# Reviewing minibinder mutations against ribonuclease VapC

The target was the bacterial ribonuclease VapC, or possibly one domain of it: MGALVDVNVLVALMHARHVHSARAVRWLAGHDEPGAIAVCRVSQMGALRILTHPSAMKEEVKSASEFWDGWQRLIEDDRFALVGEPAGLESAWRTLTAALPKGKPAETDCYLAAFAIAGKHSLVSFDQGLRRFAGLELVTPL

The starting design was a minibinder of 63 residues: MSEEERRRERLWERILEEAREAGFDIDDPIELEFLKLLSILLPPDESDETIRKILDEWKRANQ

Predicted complex (target, then binder):
């Protein structure tokens, strides 16, 4: 199965001035197979939210139209595939969220980890804290 | 070819020229990957000054 990118890696790929752009690009350059890079809807939605939000992007904020133009061009590269939810996702997601400390929500992190576990993807992220999820194969771009 | 496609082709050519001046090596697969990604992400009417600023920043971060 392809490597599933989380929100922060997708943003770093879609924002040339991101502090981690070079790390994301170096990781991307190591892949040449069709469908090697999996994106789920939640990561796409997260990237849309961040890239169009002034508090995150300041003067580099994108309009929604600019986001969709960039997205369309990105997925014309056949290494990228938008993938649907795997069987067993909700069960894994419930398990991971039930283990979260009270008052410390991480539902999106749990969703992405559950997606990767149930779909047998590695999850690609800059966030080392994701190692806390049992059963997750985490890849951190160098 | 549409006007948008012509603007994108001109953008790619402008990126390549600025990259050459910024010391990019198009035979380096990582640097080429960045240049291709940049051509996808930038608006077609982005200024040469902004293109060069991005390239210089990226080179510094990647070294």
């Amino acid at each position: 199965m392809g490597a599933l990118v989380d929100v922060n890696v997708l943003v770093a790929l879609m924002h040339a001035r991101h502090v981690h752009s070079a790390r994301a690009v170096r990781w991307l350059a190591g892949h040449d197979e069709p469908g090697a890079i999996a994106v789920c809807r939640v990561s796409q939605m997260g990237a849309l939210r961040i890239l169009t939000h002034p508090s995150a992007m300041k003067e580099e904020v994108k309009s929604a139209s600019e986001f969709w133009d960039g997205w369309q061009r990105l997925i014309e590269d056949d290494r990228f595939a938008l993938v649907g939810e795997p069987a067993g996702l909700e069960s894994a997601w419930r398990t991971l969220t039930a283990a979260l400390p009270k008052g410390k929500p991480a539902e999106t992190d749990c969703y992405l980890a559950a997606f990767a576990i149930a779909g047998k993807h590695s999850l690609v992220s800059f966030d080392q804290g994701l190692r806390r999820f049992a059963g997750l194969e985490l890849v951190t771009p160098l | 070819m549409s006007e948008e496609e012509r603007r994108r082709e001109r953008l790619w050519e402008r990126i390549l020229e600025e990259a050459r001046e910024a010391g990019f090596d198009i035979d380096d697969p990582i640097e080429l990957e960045f240049l291709k990604l940049l051509s996808i992400l930038l608006p077609p009417d982005e200024s040469d000054e902004t293109i060069r600023k991005i390239l210089d920043e990226w080179k510094r971060a990647n070294q």

At the site, the binder's second helix lay against the target's nonpolar L13, M14, A16, V25, L28 and A29, while its third helix reached the target's S21 and A22. The target also presented the arginines R17, R26, R73 and R79, and the acidic D77.

Every structure and binding outcome here was computed, and none was measured in an assay. Each candidate was made from the best design so far, the incumbent, and compared with it.

## 1. Positions 40 and 58

The first candidate combined I to E at position 40 with W to F at position 58. The binder's I40 had rested against the target's R73, while W58 had hydrogen-bonded to the target's S21 and covered A22 and V25.

The pair was predicted to be unfavorable to binding and was dropped. No reliable pose emerged, and the effects of the two mutations could not be separated.

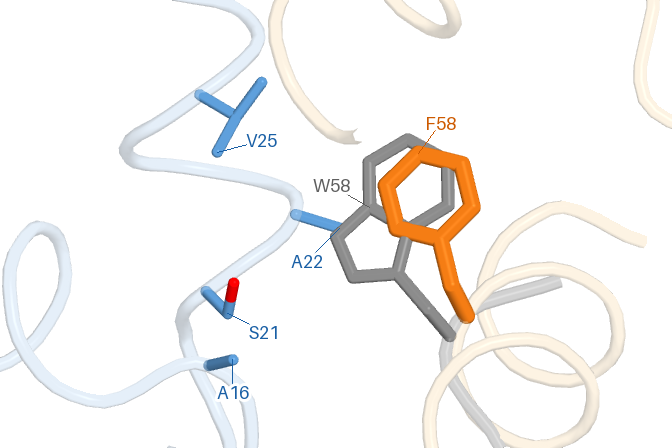
W to F at position 58, overlaid on the earlier pose near the target's A16, S21, A22 and V25, with the old side chain gray, the new one orange and target residues blue. These views use one predicted model apiece and draw its polar contacts as dashes; the text goes by what most predictions agree on, which may be fewer bonds.

## 2. Position 58

W to M at position 58 replaced the ring that had met the target's S21, A22 and V25.

For this variant, predicted affinity declined, and W58 stayed. The complex could not be modelled with confidence. A flexible methionine may have covered this patch less well than a broad, flat ring.

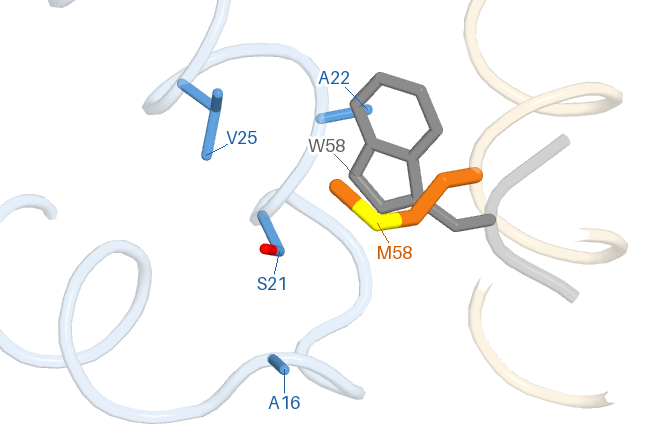
W to M at position 58, with the target's A16, S21, A22 and V25.

## 3. Position 37

L to M at position 37 changed a second-helix residue that had touched the target's L13.

The candidate was a weaker predicted binder than the incumbent and was set aside. Its placement was uncertain. Since both residues are nonpolar, leucine's branched shape may have been what mattered.

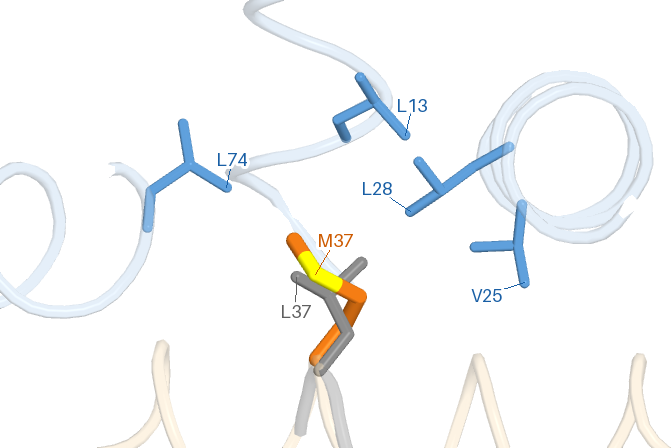
L to M at position 37, with the target's L13, V25, L28 and L74.

## 4. Position 30

I to W at position 30 enlarged a side chain that had leaned on the target's R26.

With this mutation, binding was expected to be poorer, so I30 remained. No dependable pose was found. The large indole may have fitted badly where a compact side chain had sat.

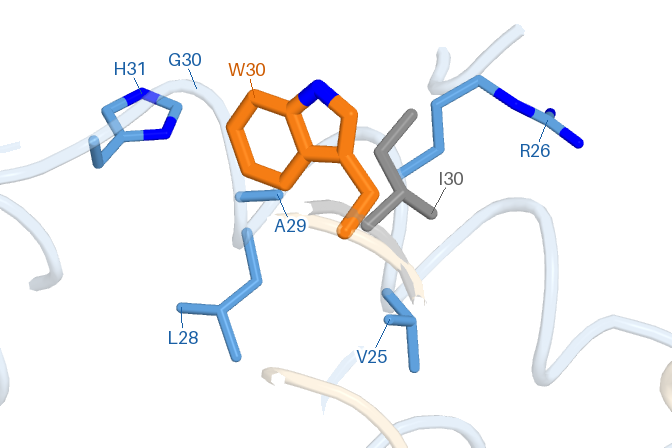
W in place of I at position 30, overlaid on the earlier pose near the target's V25, R26, L28 and A29.

## 5. Position 33

E to D at position 33 shortened the side chain but kept its charge. The binder's E33 had lain across the target's V25, L28 and A29 and formed a salt bridge with R79, close to the like-charged D77.

In this incumbent, the mutation appeared unfavorable to predicted binding and was not kept. Without a trustworthy pose, no particular lost contact could be blamed.

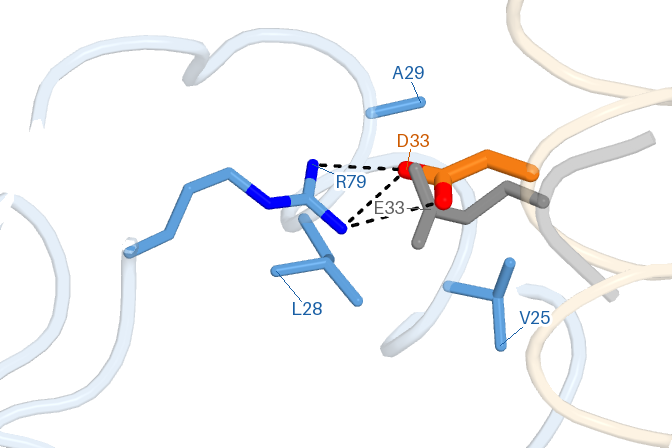
E to D at position 33, with the target's V25, L28, A29 and R79.

## 6. Position 33

E to K at position 33 reversed the charge of the residue that had paired with the target's R79 and sat near its D77.

Computed affinity fell, and E33 was retained. The pose was again unresolved. Lysine could in principle have paired with the target's D77, but facing R79 with a positive charge probably cost more.

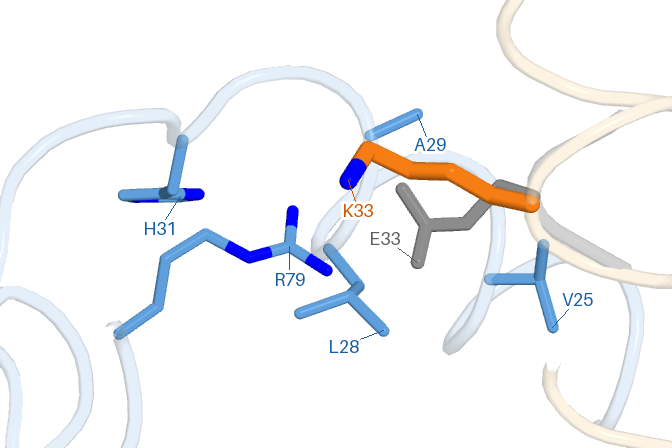
E to K at position 33, overlaid on the earlier pose near the target's V25, L28, A29 and R79.

## 7. Position 53

K to E at position 53 reversed a charge on the third helix, where the lysine had been close to the target's positive R17.

This variant was a stronger predicted binder and became the incumbent. The binder's E53 formed a salt bridge with the target's R17, which already paired with the binder's E57. Relief of repulsion, the new attraction, or both could have accounted for the gain.

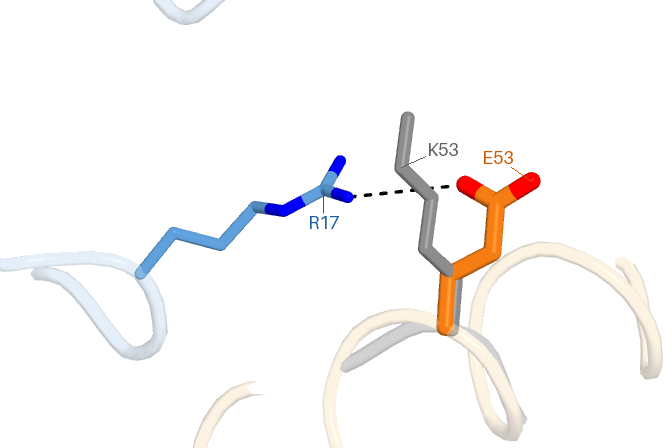
K to E at position 53, with the target's R17.

## 8. Position 41

L to F at position 41 put an aromatic ring on the second helix, where leucine had contacted only the target's M14.

Binding was predicted to be far better, and the mutation was carried forward. The binder's F41 kept the contact with the target's M14 and also reached G70 and L74. Nearby, the binder's L37 gained the target's L28, and I40 gained a backbone hydrogen bond with the target's R73. The ring likely filled nonpolar space that leucine had left open, helping the helix settle.

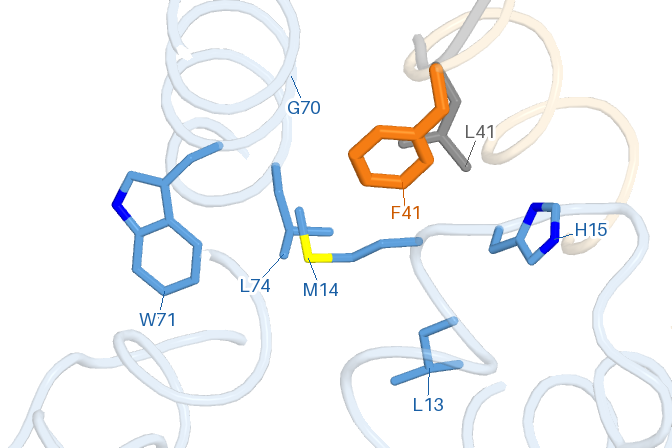
L to F at position 41, with the target's L13, M14, G70, W71 and L74.

## 9. Position 30

I to M at position 30 replaced a branched residue that, in this incumbent, touched the target's R26 and A29.

The mutation was modelled as unfavorable to binding and was discarded. The binder's M30 still met the target's R26 but traded A29 for A22. Together with the tryptophan result, this suggested that the spot suited isoleucine's compact shape better than a longer or bulkier side chain.

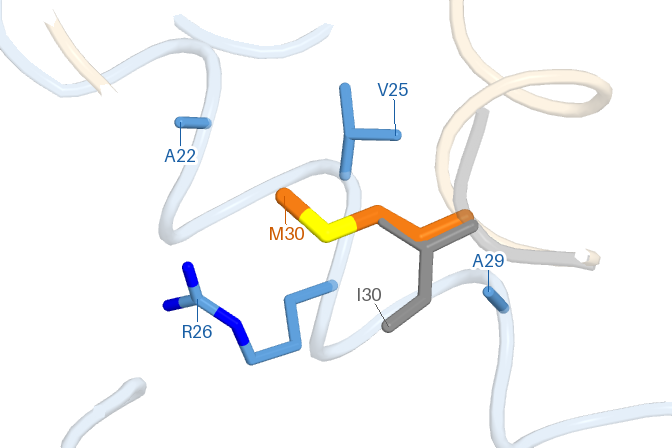
I to M at position 30, with the target's A22, V25, R26 and A29.

## 10. Position 39

S to A at position 39 altered a second-helix residue with no consistent contact with the target.

Predicted affinity improved, and this candidate took over as incumbent. The binder's A39 made no lasting contact either, so the interface did not explain the gain. Alanine favors helices more than serine does and may have steadied this one.

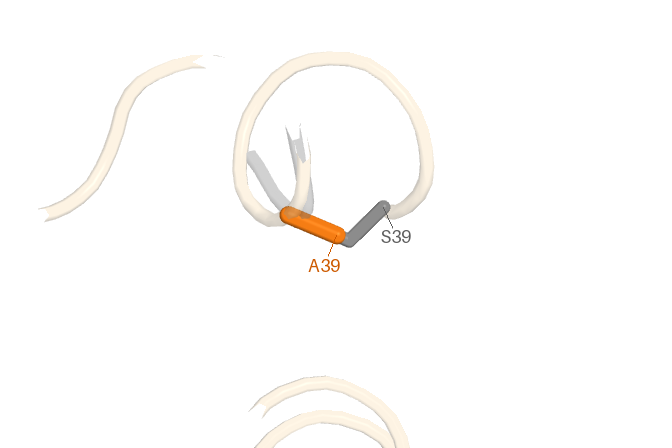
S to A at position 39, with no target residue near enough to be drawn.

## 11. Positions 44 and 58

This candidate paired P to A at position 44 with W to F at position 58. The binder's P44 was a loop residue without a stable target contact, while W58 had hydrogen-bonded to the target's S21 and lain over A22 and V25.

The double mutant was a stronger computed binder, and both mutations were kept. The binder's A44 stayed clear of the target, and F58 retained the target's A22 and V25 without the hydrogen bond. The binder's I30 picked up the target's A29, and its N62 shifted its packing from the target's A22 to R26.

Neither mutation could be credited alone, but the bond to the target's S21 was evidently dispensable here. The first candidate's decline may therefore have come from its glutamate at position 40 or from its different background.

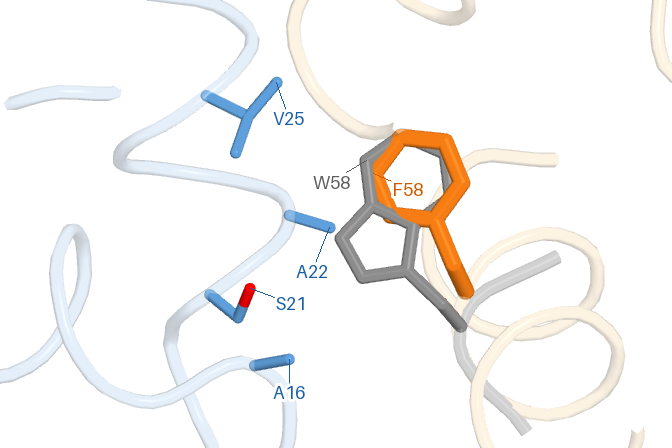
W to F at position 58, with the target's A16, S21, A22 and V25.

## 12. Position 33

E to D at position 33 was tried again in the current incumbent, where E33 still touched the target's V25, L28 and A29, paired with R79 and lay near D77.

This time binding was expected to be comparable, and the incumbent stood. The binder's D33 kept the target's L28, A29 and R79, but lost V25 and was no longer close to D77. The binder's L37 and I40 gained the target's L13 and G70, respectively. The mutations accumulated since the fifth candidate may have let the interface absorb a shorter acid.

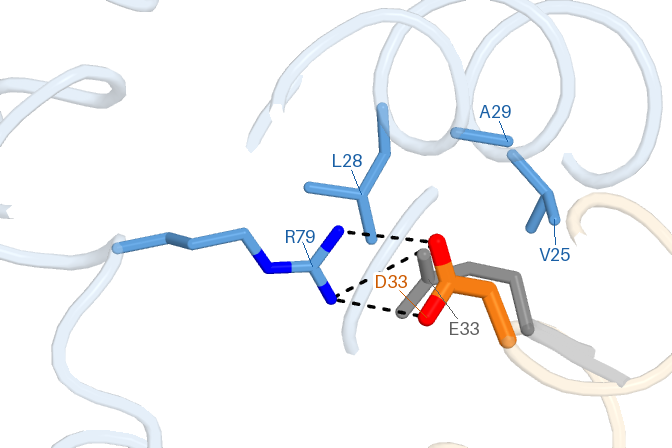
E to D at position 33, with the target's V25, L28, A29 and R79.

## 13. Positions 41 and 58

F to G at position 41 came with F to Y at position 58. The binder's F41 had contacted the target's M14, G70 and L74 and made a backbone hydrogen bond with the target's K62. The binder's F58 had covered the target's A22 and V25.

The combination was predicted to be highly unfavorable to binding and was rejected. It yielded no credible pose. Glycine removed a well-packed ring and tends to weaken helices, making it the likelier cause, although tyrosine was never tested alone.

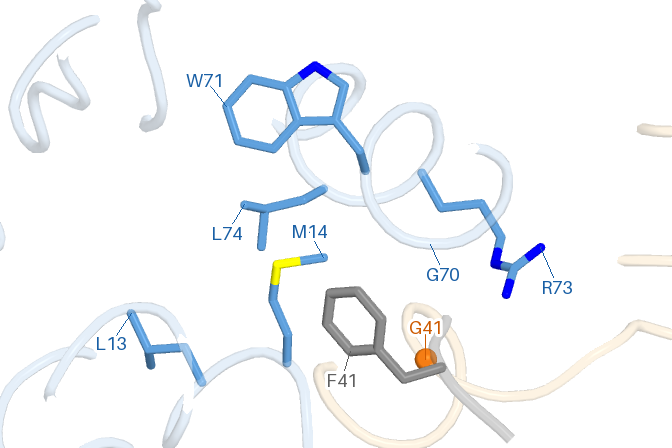
F to G at position 41, with the target's L13, M14, G70, W71 and L74.

## 14. Positions 34 and 57

F to D at position 34 was combined with E to K at position 57. The binder's F34 had sat on the target's A16 and V25, and E57 had formed a salt bridge with the target's R17.

Modelled affinity dropped steeply, and neither mutation was kept. The binder could not be placed reliably. Either a charge on the nonpolar patch or a lysine facing the target's R17 could have been responsible.

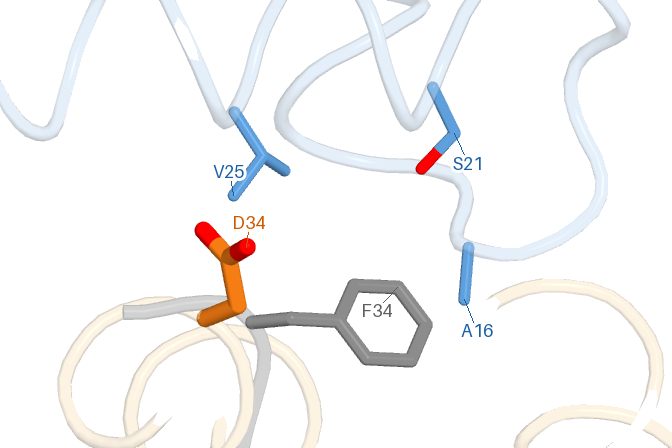
F to D at position 34, overlaid on the earlier pose near the target's A16, S21 and V25.

## 15. Position 34

F to R at position 34, alone, replaced the ring that had contacted the target's A16 and V25.

The variant was a much weaker predicted binder, so F34 stayed. The binder's R34 hydrogen-bonded to the target's S21 and touched A22 and V25, while F58 lost those last two residues and moved to the target's A16. The binder's I30 lost the target's A29, though L37 gained the target's V25. Arginine seemed to disrupt the shared nonpolar packing, and one hydrogen bond did not compensate.

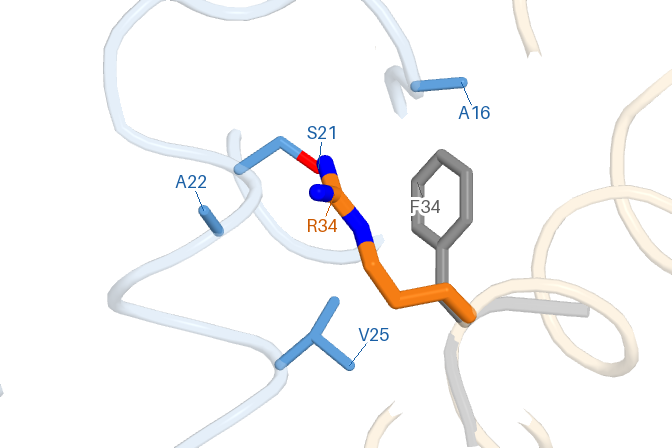
F to R at position 34, with the target's A16, S21, A22 and V25.

## 16. Position 61

A to I at position 61 added bulk to the third helix, where alanine had only grazed the target's A22 and R26.

Binding was predicted to be far poorer, and the incumbent remained. The binder's I61 merely brushed the target's A22. Meanwhile, the binder's E57, F58 and I30 lost contacts with the target's R17, V25 and A29, respectively. The branched side chain may have pushed the helix out of position.

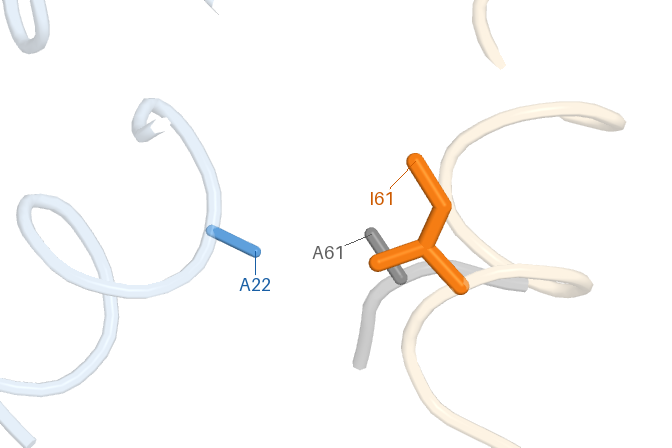
A to I at position 61, with the target's A22.

## 17. Position 53

E to Q at position 53 neutralized one of the binder's two salt-bridge partners for the target's R17.

The mutation seemed inconsequential for predicted binding, and E53 was left in place. The binder's Q53 made only slight contact with the target's R17. This suggested that the earlier gain here owed more to removing lysine's positive charge than to adding a salt bridge.

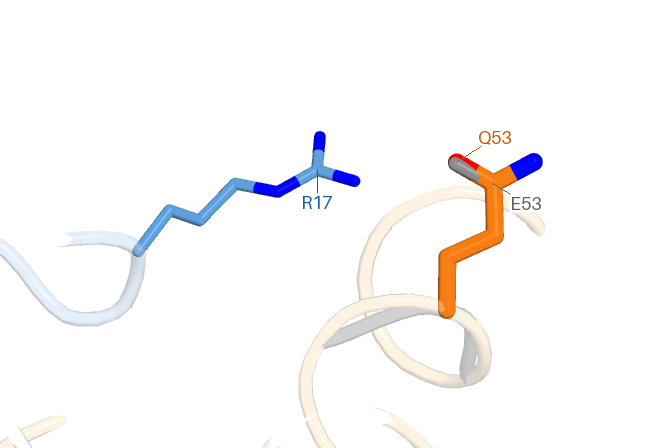
E to Q at position 53, with the target's R17.

## 18. Position 8

R to F at position 8 changed a first-helix residue that had lain against the target's R73 despite their like charges.

Computed affinity declined, and R8 was kept. The binder's F8 still touched the target's R73, and the binder's E4 gained a salt bridge with it. The binder's I40 reached the target's G70 but lost its backbone hydrogen bond with R73, while A61 gained one with the target's R26. These mixed changes did not clearly explain the decline.

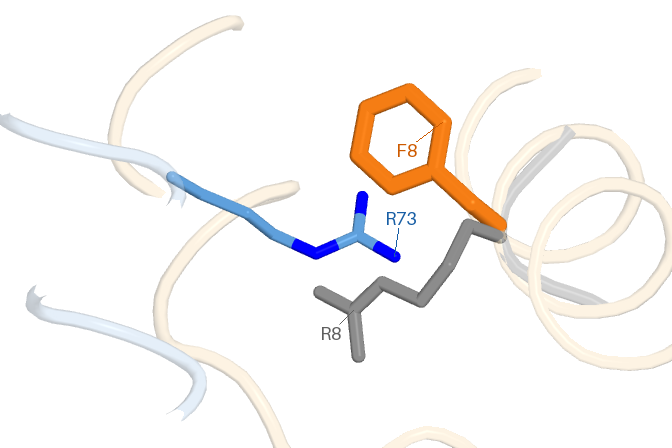
R to F at position 8, with the target's R73.

## The final design

The best design overall was the eleventh candidate: MSEEERRRERLWERILEEAREAGFDIDDPIELEFLKLLAIFLPADESDETIREILDEFKRANQ

It carried S to A at position 39, L to F at position 41, P to A at position 44, K to E at position 53 and W to F at position 58. It was predicted to bind far better than the starting design, with a confidently modelled interface.

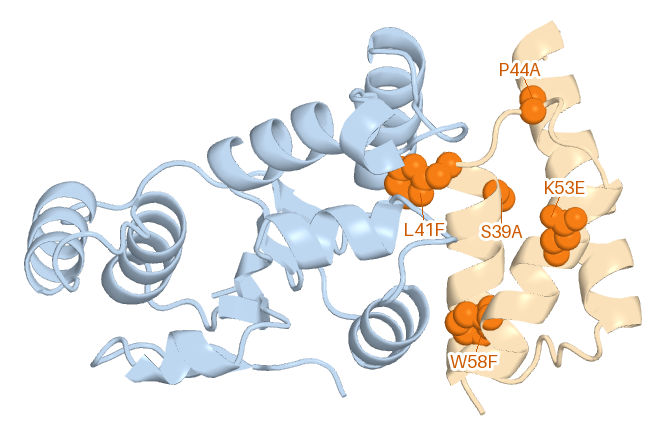
The whole final complex, with the target pale blue, the binder pale orange and the side chains that differ from the start as orange spheres.

## What the predictions favored

The predictions favored a nonpolar core on the binder's second and third helices. Phenylalanine at position 41, against the target's M14, G70 and L74, gave the largest gain. Phenylalanine also suited position 34, against the target's A16 and V25, and an aromatic ring suited position 58, over the target's A22 and V25. Isoleucine at position 30 and leucine at position 37 both did better than methionine.

Around that core, the target's arginines set the preferred charges. The predictions favored an acid at binder position 33 for the target's R79, most dependably glutamate, and an acidic or neutral residue at position 53 beside the target's R17. The binder's E57 and I54 also met that arginine, and I40 met the target's R73, though none of the three was changed alone. Away from the interface, alanine was preferred to serine at position 39.

The changes to avoid were charge at position 34, lysine at positions 33 and 53, tryptophan at position 30, methionine at position 58, extra bulk at position 61 and probably loss of the ring at position 41. Removing a like-charge pairing was not always favored, since arginine did better than phenylalanine at position 8 beside the target's R73.